Interviewer: This site on a DUF3168 domain-containing protein from Neisseriales sets nonpolar helical side chains among acidic and polar ones. How does a nanobody cover the greasy part without stranding charges away from water?

The target sequence is: MIEPTLVATFGPLVGGRVFADFAPAGTPLPFATYQQVGGRPVSFLEGAPASKKHARFQINVWSTSRQEAMTIIRLIEDLAVQVPLLGEIEGGAVALYDEAADRRGAMQDFSFWFDA

The starting nanobody is: EVQLVESGGGVVQPGGSLRLSCAASGFTSIFLTSYWYRQAAGIERELIASITLGGMTNYVDSVKGRFTISRDNSENTMYLQMNSLRAEDTGLYYCAKVVAVFDPLRGYSVTLETVWGQGTLVTVSS

Designer: A ranked series of variants offers clues. Every structure and outcome here comes from computer prediction, and nothing has been measured in a lab. Numbering is sequential along each chain, with no antibody scheme. Each candidate is compared with its parent, the best design up to that point.

Interviewer: What happens with p.Thr33Ile, in the binder's CDR1?

Designer: Thr33 has no consistent contact with the target. The substitution is predicted to stabilize the complex and is carried forward. Ile33 rests against target Val14, so replacing a hydroxyl with more hydrocarbon probably extends the nonpolar interface.

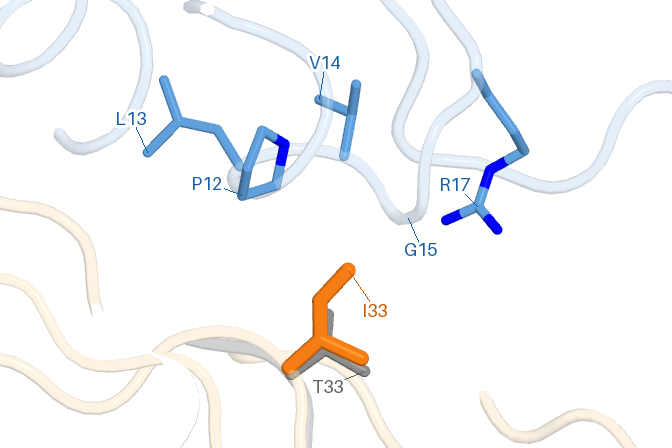
The p.Thr33Ile site is shown near target Leu13, Val14 and Gly15, with the old side chain gray, the new one orange and target residues blue. These views use one predicted model apiece and draw its polar contacts as dashes; a bond that most other predictions lack is treated as absent in the text.

Interviewer: And p.Ile30Leu/p.Leu53Asp?

Designer: Ile30 in CDR1 grazes target Thr71. Leu53 in CDR2 lies against target Glu68 and Thr71, with a backbone hydrogen bond to Glu68. This candidate is expected to be a far weaker binder, and it has no reliable placement on the target. Repulsion between aspartate and Glu68 is plausible, but the two substitutions cannot be separated.

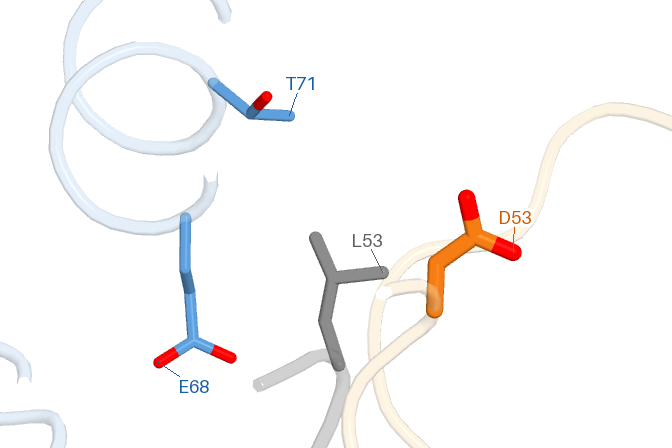
The p.Leu53Asp substitution is shown with target Glu68 and Thr71.

Interviewer: What about p.Leu32Phe/p.Leu112Tyr?

Designer: Leu32 in CDR1 touches target Leu13 and Leu75, while Leu112 in CDR3 meets target Pro12, Leu13 and Leu79. The pair is predicted to destabilize the complex greatly. No dependable arrangement emerges, perhaps because one or both rings are too bulky for these helical surfaces.

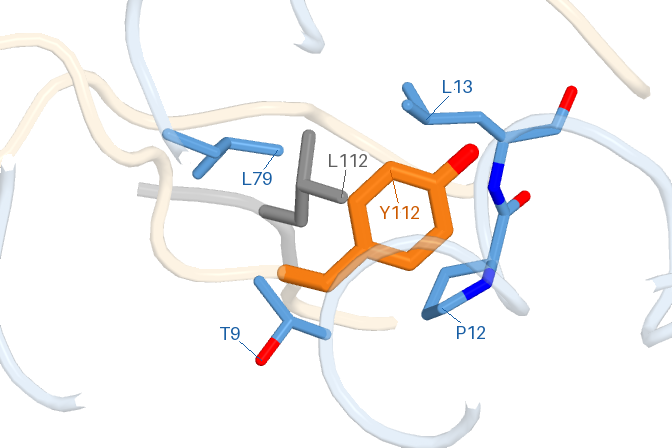
The p.Leu112Tyr substitution is overlaid on the parent's pose beside target Pro12, Leu13 and Leu79.

Interviewer: How does p.Thr28Gly/p.Val101Thr fare?

Designer: Neither Thr28 in CDR1 nor Val101 in CDR3 keeps contact with the target. A stronger binder is expected, and this becomes the parent. The new residues make no steady contact either, so contacts do not explain the gain.

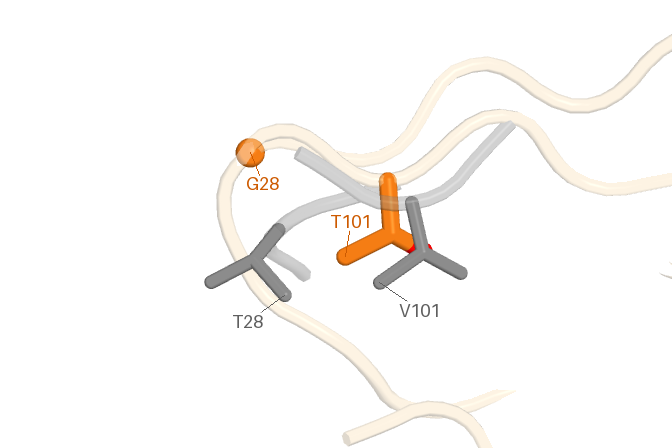
The p.Thr28Gly/p.Val101Thr substitutions are shown with no target residue near enough to draw.

Interviewer: And p.Leu105Ser?

Designer: Leu105 in CDR3 has no regular partner on the target. Predicted stability is about the same, so the parent stays. Serine also lacks a partner, which may be why the swap matters little.

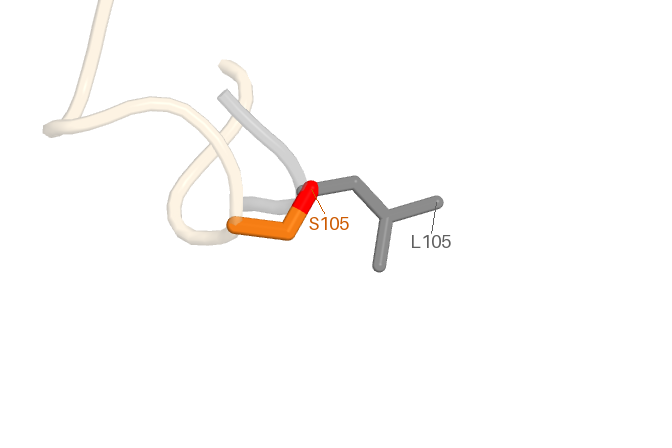
The p.Leu105Ser site is shown with no target residue in drawing range.

Interviewer: What does p.Val98Glu do?

Designer: Val98 in CDR3 sits against target Pro12. Glutamate is predicted to destabilize the complex severely. It only brushes the proline, and a long, charged side chain is probably a poor match for that nonpolar ring.

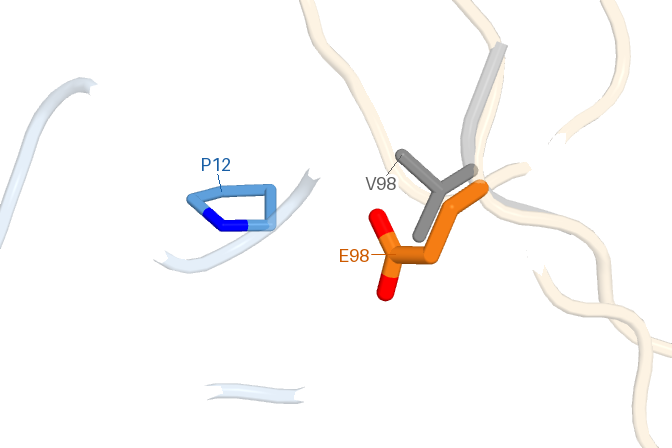
The p.Val98Glu substitution is shown beside target Pro12.

Interviewer: How about p.Ile30Tyr/p.Leu32Val?

Designer: Both CDR1 residues contact target Leu75, and Leu32 also reaches target Leu13. The candidate is expected to bind much more weakly. Tyr30 finds no steady partner, Val32 keeps only Leu13, and binder Phe102 loses Leu75 too. Binder Thr52 gains a hydrogen bond to target Glu68, but that apparently cannot make up for the lost packing around Leu75.

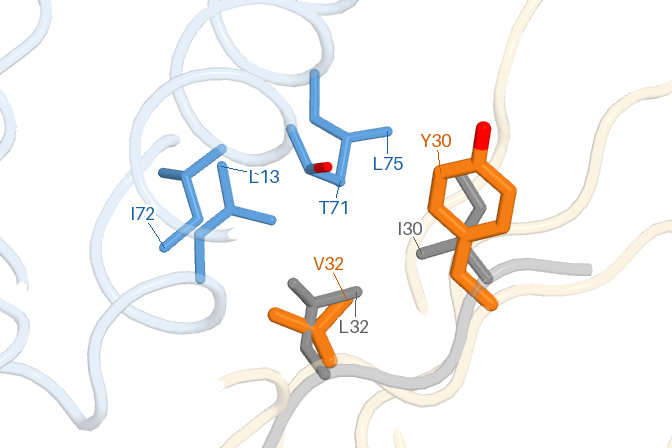
The p.Ile30Tyr/p.Leu32Val substitutions are shown with target Leu13, Thr71, Ile72 and Leu75.

Interviewer: What follows from p.Asn58Ser?

Designer: Asn58 in CDR2 just skims target Pro28. Binding is expected to be essentially unchanged, and the parent is retained. Serine loses that faint contact, which suggests it contributes little.

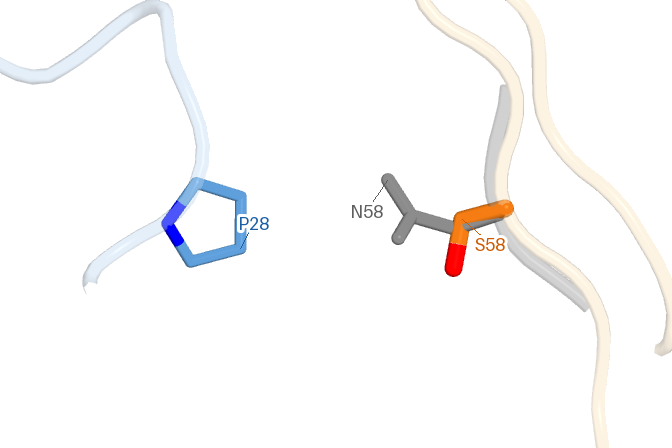
The p.Asn58Ser substitution is shown near target Pro28.

Interviewer: And p.Ile30Thr/p.Ser34Asp/p.Met56Thr/p.Arg106Thr?

Designer: Ile30 leans on target Leu75, and Met56 in CDR2 lightly touches target Leu29 and Thr64. Ser34 in CDR1 and Arg106 in CDR3 have no steady contacts. Together the substitutions are predicted to destabilize the complex greatly. Thr30 gives up Leu75 and merely grazes target Thr71, while contacts at the other three positions are unchanged. That makes position 30 the likeliest cause, though it is not tested alone.

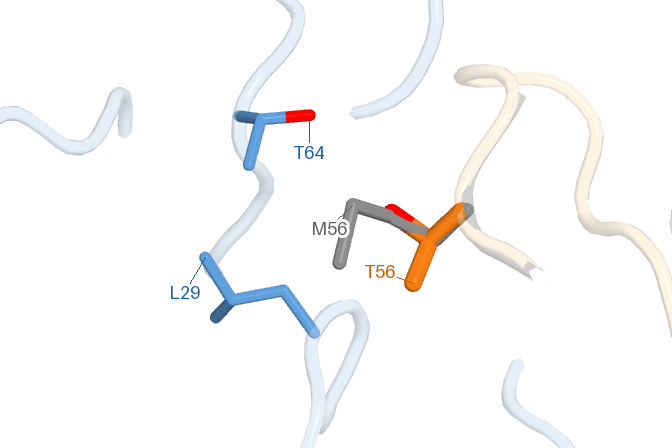
The p.Met56Thr substitution is shown with target Leu29 and Thr64.

Interviewer: What about p.Thr52Asn/p.Ala100Arg?

Designer: Thr52 in CDR2 rests on target Pro30, and Ala100 in CDR3 on target Leu75. A far weaker binder is expected, with no trustworthy bound position. A large cation may not fit where a methyl group meets leucine, although the asparagine could also contribute.

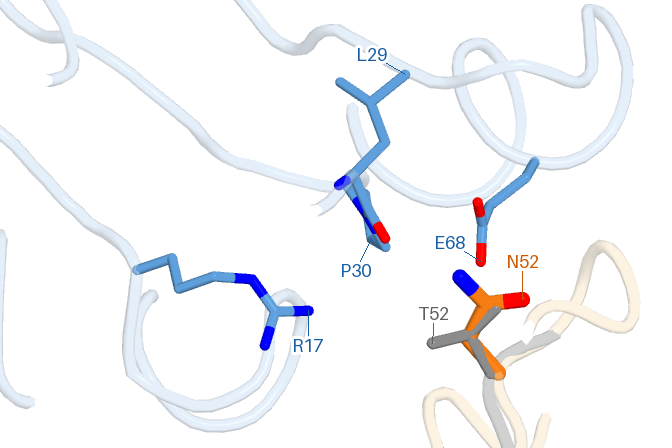
The p.Thr52Asn substitution is laid onto the parent's pose near target Arg17, Leu29, Pro30 and Glu68.

Interviewer: How does p.Ile33His/p.Gly54His compare?

Designer: Ile33 contacts target Val14, and Gly54 in CDR2 makes a backbone hydrogen bond to target Glu68. These substitutions are predicted to destabilize the complex sharply, leaving its geometry uncertain. Histidine might be too polar at 33, or might crowd the backbone's approach at 54.

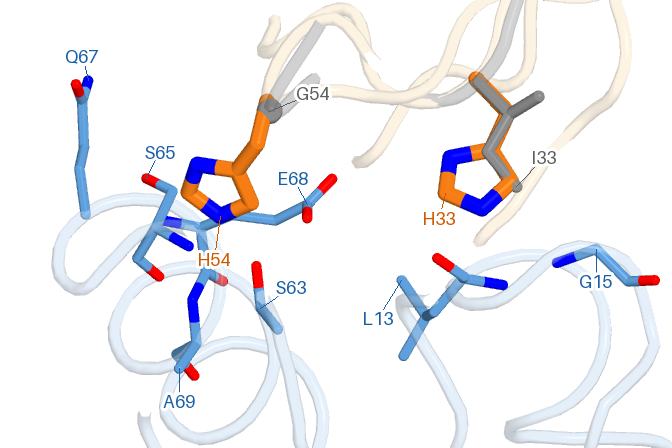
The p.Ile33His/p.Gly54His substitutions are overlaid on the parent's pose near target Leu13, Gly15, Ser65 and Glu68.

Interviewer: And p.Leu53Trp/p.Val98Ile?

Designer: Leu53 lies along target Glu68 and Thr71, hydrogen bonding to the former through its backbone, and Val98 meets target Pro12. This is expected to be a much weaker binder, and it cannot be placed with confidence. Both replacements are hydrophobic but larger, so fit may matter as much as greasiness.

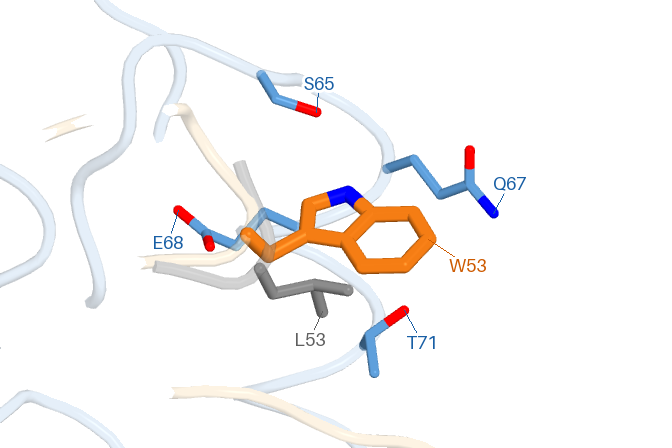
The p.Leu53Trp substitution is shown with target Ser65, Gln67, Glu68 and Thr71.

Interviewer: What happens with p.Met56Asp/p.Val98Leu/p.Phe102Pro/p.Leu105Asn?

Designer: Met56 skims target Leu29 and Thr64, Val98 touches target Pro12, Phe102 in CDR3 covers target Leu75, and Leu105 has no steady partner. The set is predicted to destabilize the complex heavily. Asp56 brings negative charge near target Glu68, Leu98 still meets Pro12, and neither Pro102 nor Asn105 holds a contact. Binder Ile30, Leu32 and Leu112 lose target Leu75, Leu13 and Pro12 respectively, while binder Tyr108 picks up target Glu77, Val81 and Ile89. The binder seems to shift, though no single substitution can be blamed.

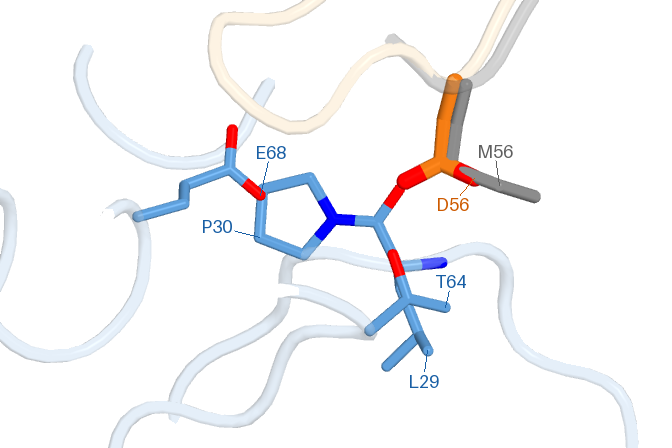
The p.Met56Asp substitution is shown with target Leu29, Pro30, Thr64 and Glu68.

Interviewer: How about p.Phe102Met/p.Leu112His?

Designer: Phe102 sits on target Leu75, and Leu112 among target Pro12, Leu13 and Leu79. Far weaker binding is expected, and no convincing docked structure results. A polar ring probably suits that nonpolar cluster poorly, and losing the phenylalanine may add to the cost.

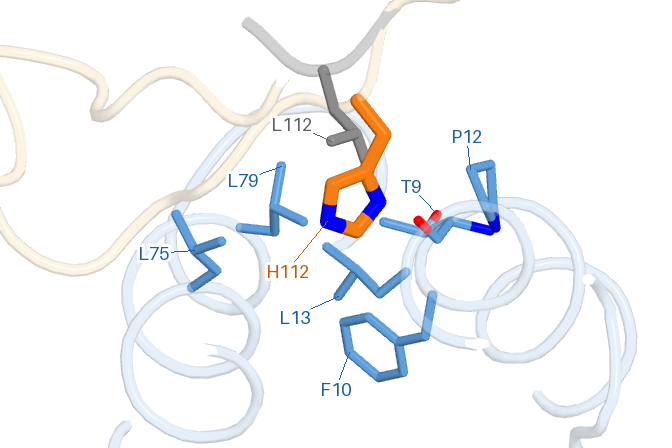
The p.Leu112His substitution is laid onto the parent's pose beside target Pro12, Leu13, Leu75 and Leu79.

Interviewer: And p.Ser34Asp/p.Asn58Ser/p.Leu105Ser/p.Ser109His?

Designer: Ser34 and Leu105 lack steady contacts, Asn58 grazes target Pro28, and Ser109 in CDR3 only just reaches target Gln82. The combination is predicted to stabilize the complex, so all four are carried forward. His109 lies against Gln82 and hydrogen bonds to it, while the other three make no consistent contact. The substitutions at 58 and 105 are each neutral alone, so histidine's longer reach is the likeliest explanation, though Asp34 or a joint effect cannot be excluded.

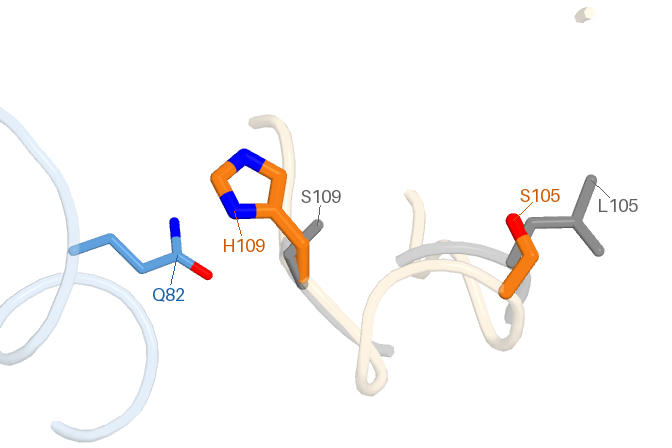
The p.Leu105Ser/p.Ser109His substitutions are shown with target Gln82.

Interviewer: What does p.Val98Tyr do?

Designer: In this parent, Val98 again rests on target Pro12. Tyrosine is expected to make a far weaker binder. It still contacts Pro12, but binder Leu112 loses that proline, Ile33 loses target Val14, and His109 loses its hydrogen bond to target Gln82. The ring probably wedges the surfaces apart, consistent with the poor predictions for every candidate with a larger residue here.

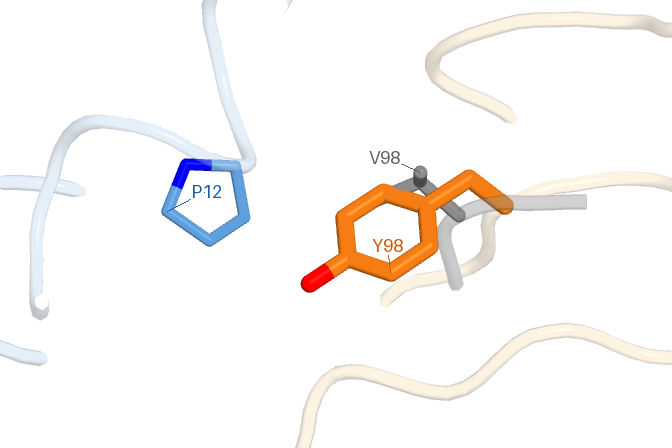
The p.Val98Tyr substitution is shown beside target Pro12.

Interviewer: Which design ranks best overall?

Designer: The one carrying p.Thr28Gly/p.Thr33Ile/p.Ser34Asp/p.Asn58Ser/p.Val101Thr/p.Leu105Ser/p.Ser109His. It is expected to be a far stronger binder than the start, and its interface is predicted with confidence.

Its sequence is: EVQLVESGGGVVQPGGSLRLSCAASGFGSIFLIDYWYRQAAGIERELIASITLGGMTSYVDSVKGRFTISRDNSENTMYLQMNSLRAEDTGLYYCAKVVATFDPSRGYHVTLETVWGQGTLVTVSS

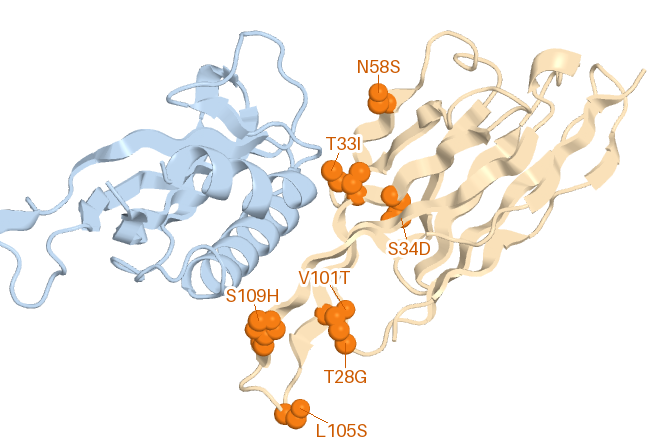
The whole final complex is shown with the target pale blue, the binder pale orange and side chains that differ from the start as orange spheres.

Interviewer: So what does this target want from a binder?

Designer: The predictions favor closely fitted nonpolar side chains over its helices. Binder Ile30, Leu32, Ala100 and Phe102 surround target Leu75. Binder Leu112 spans target Pro12, Leu13 and Leu79. The clearest evidence, from single substitutions, supports isoleucine at 33 against target Val14 and a compact valine at 98 against Pro12.

Around that core, the favored design uses backbone hydrogen bonds, from binder Leu53 and Gly54 to target Glu68 and from binder Val110 to target Gln82. Val110 also rests on target Asp78 and Leu79, binder Thr52 meets target Pro30, and histidine at 109 adds a hydrogen bond to Gln82. Positions 58 and 105 tolerate serine.

The predictions disfavor bulk or charge at 98. With less certainty, since those substitutions come in groups, they also argue against acidic residues near target Glu68, rings in place of the interface leucines, and changes that strip packing from target Leu75.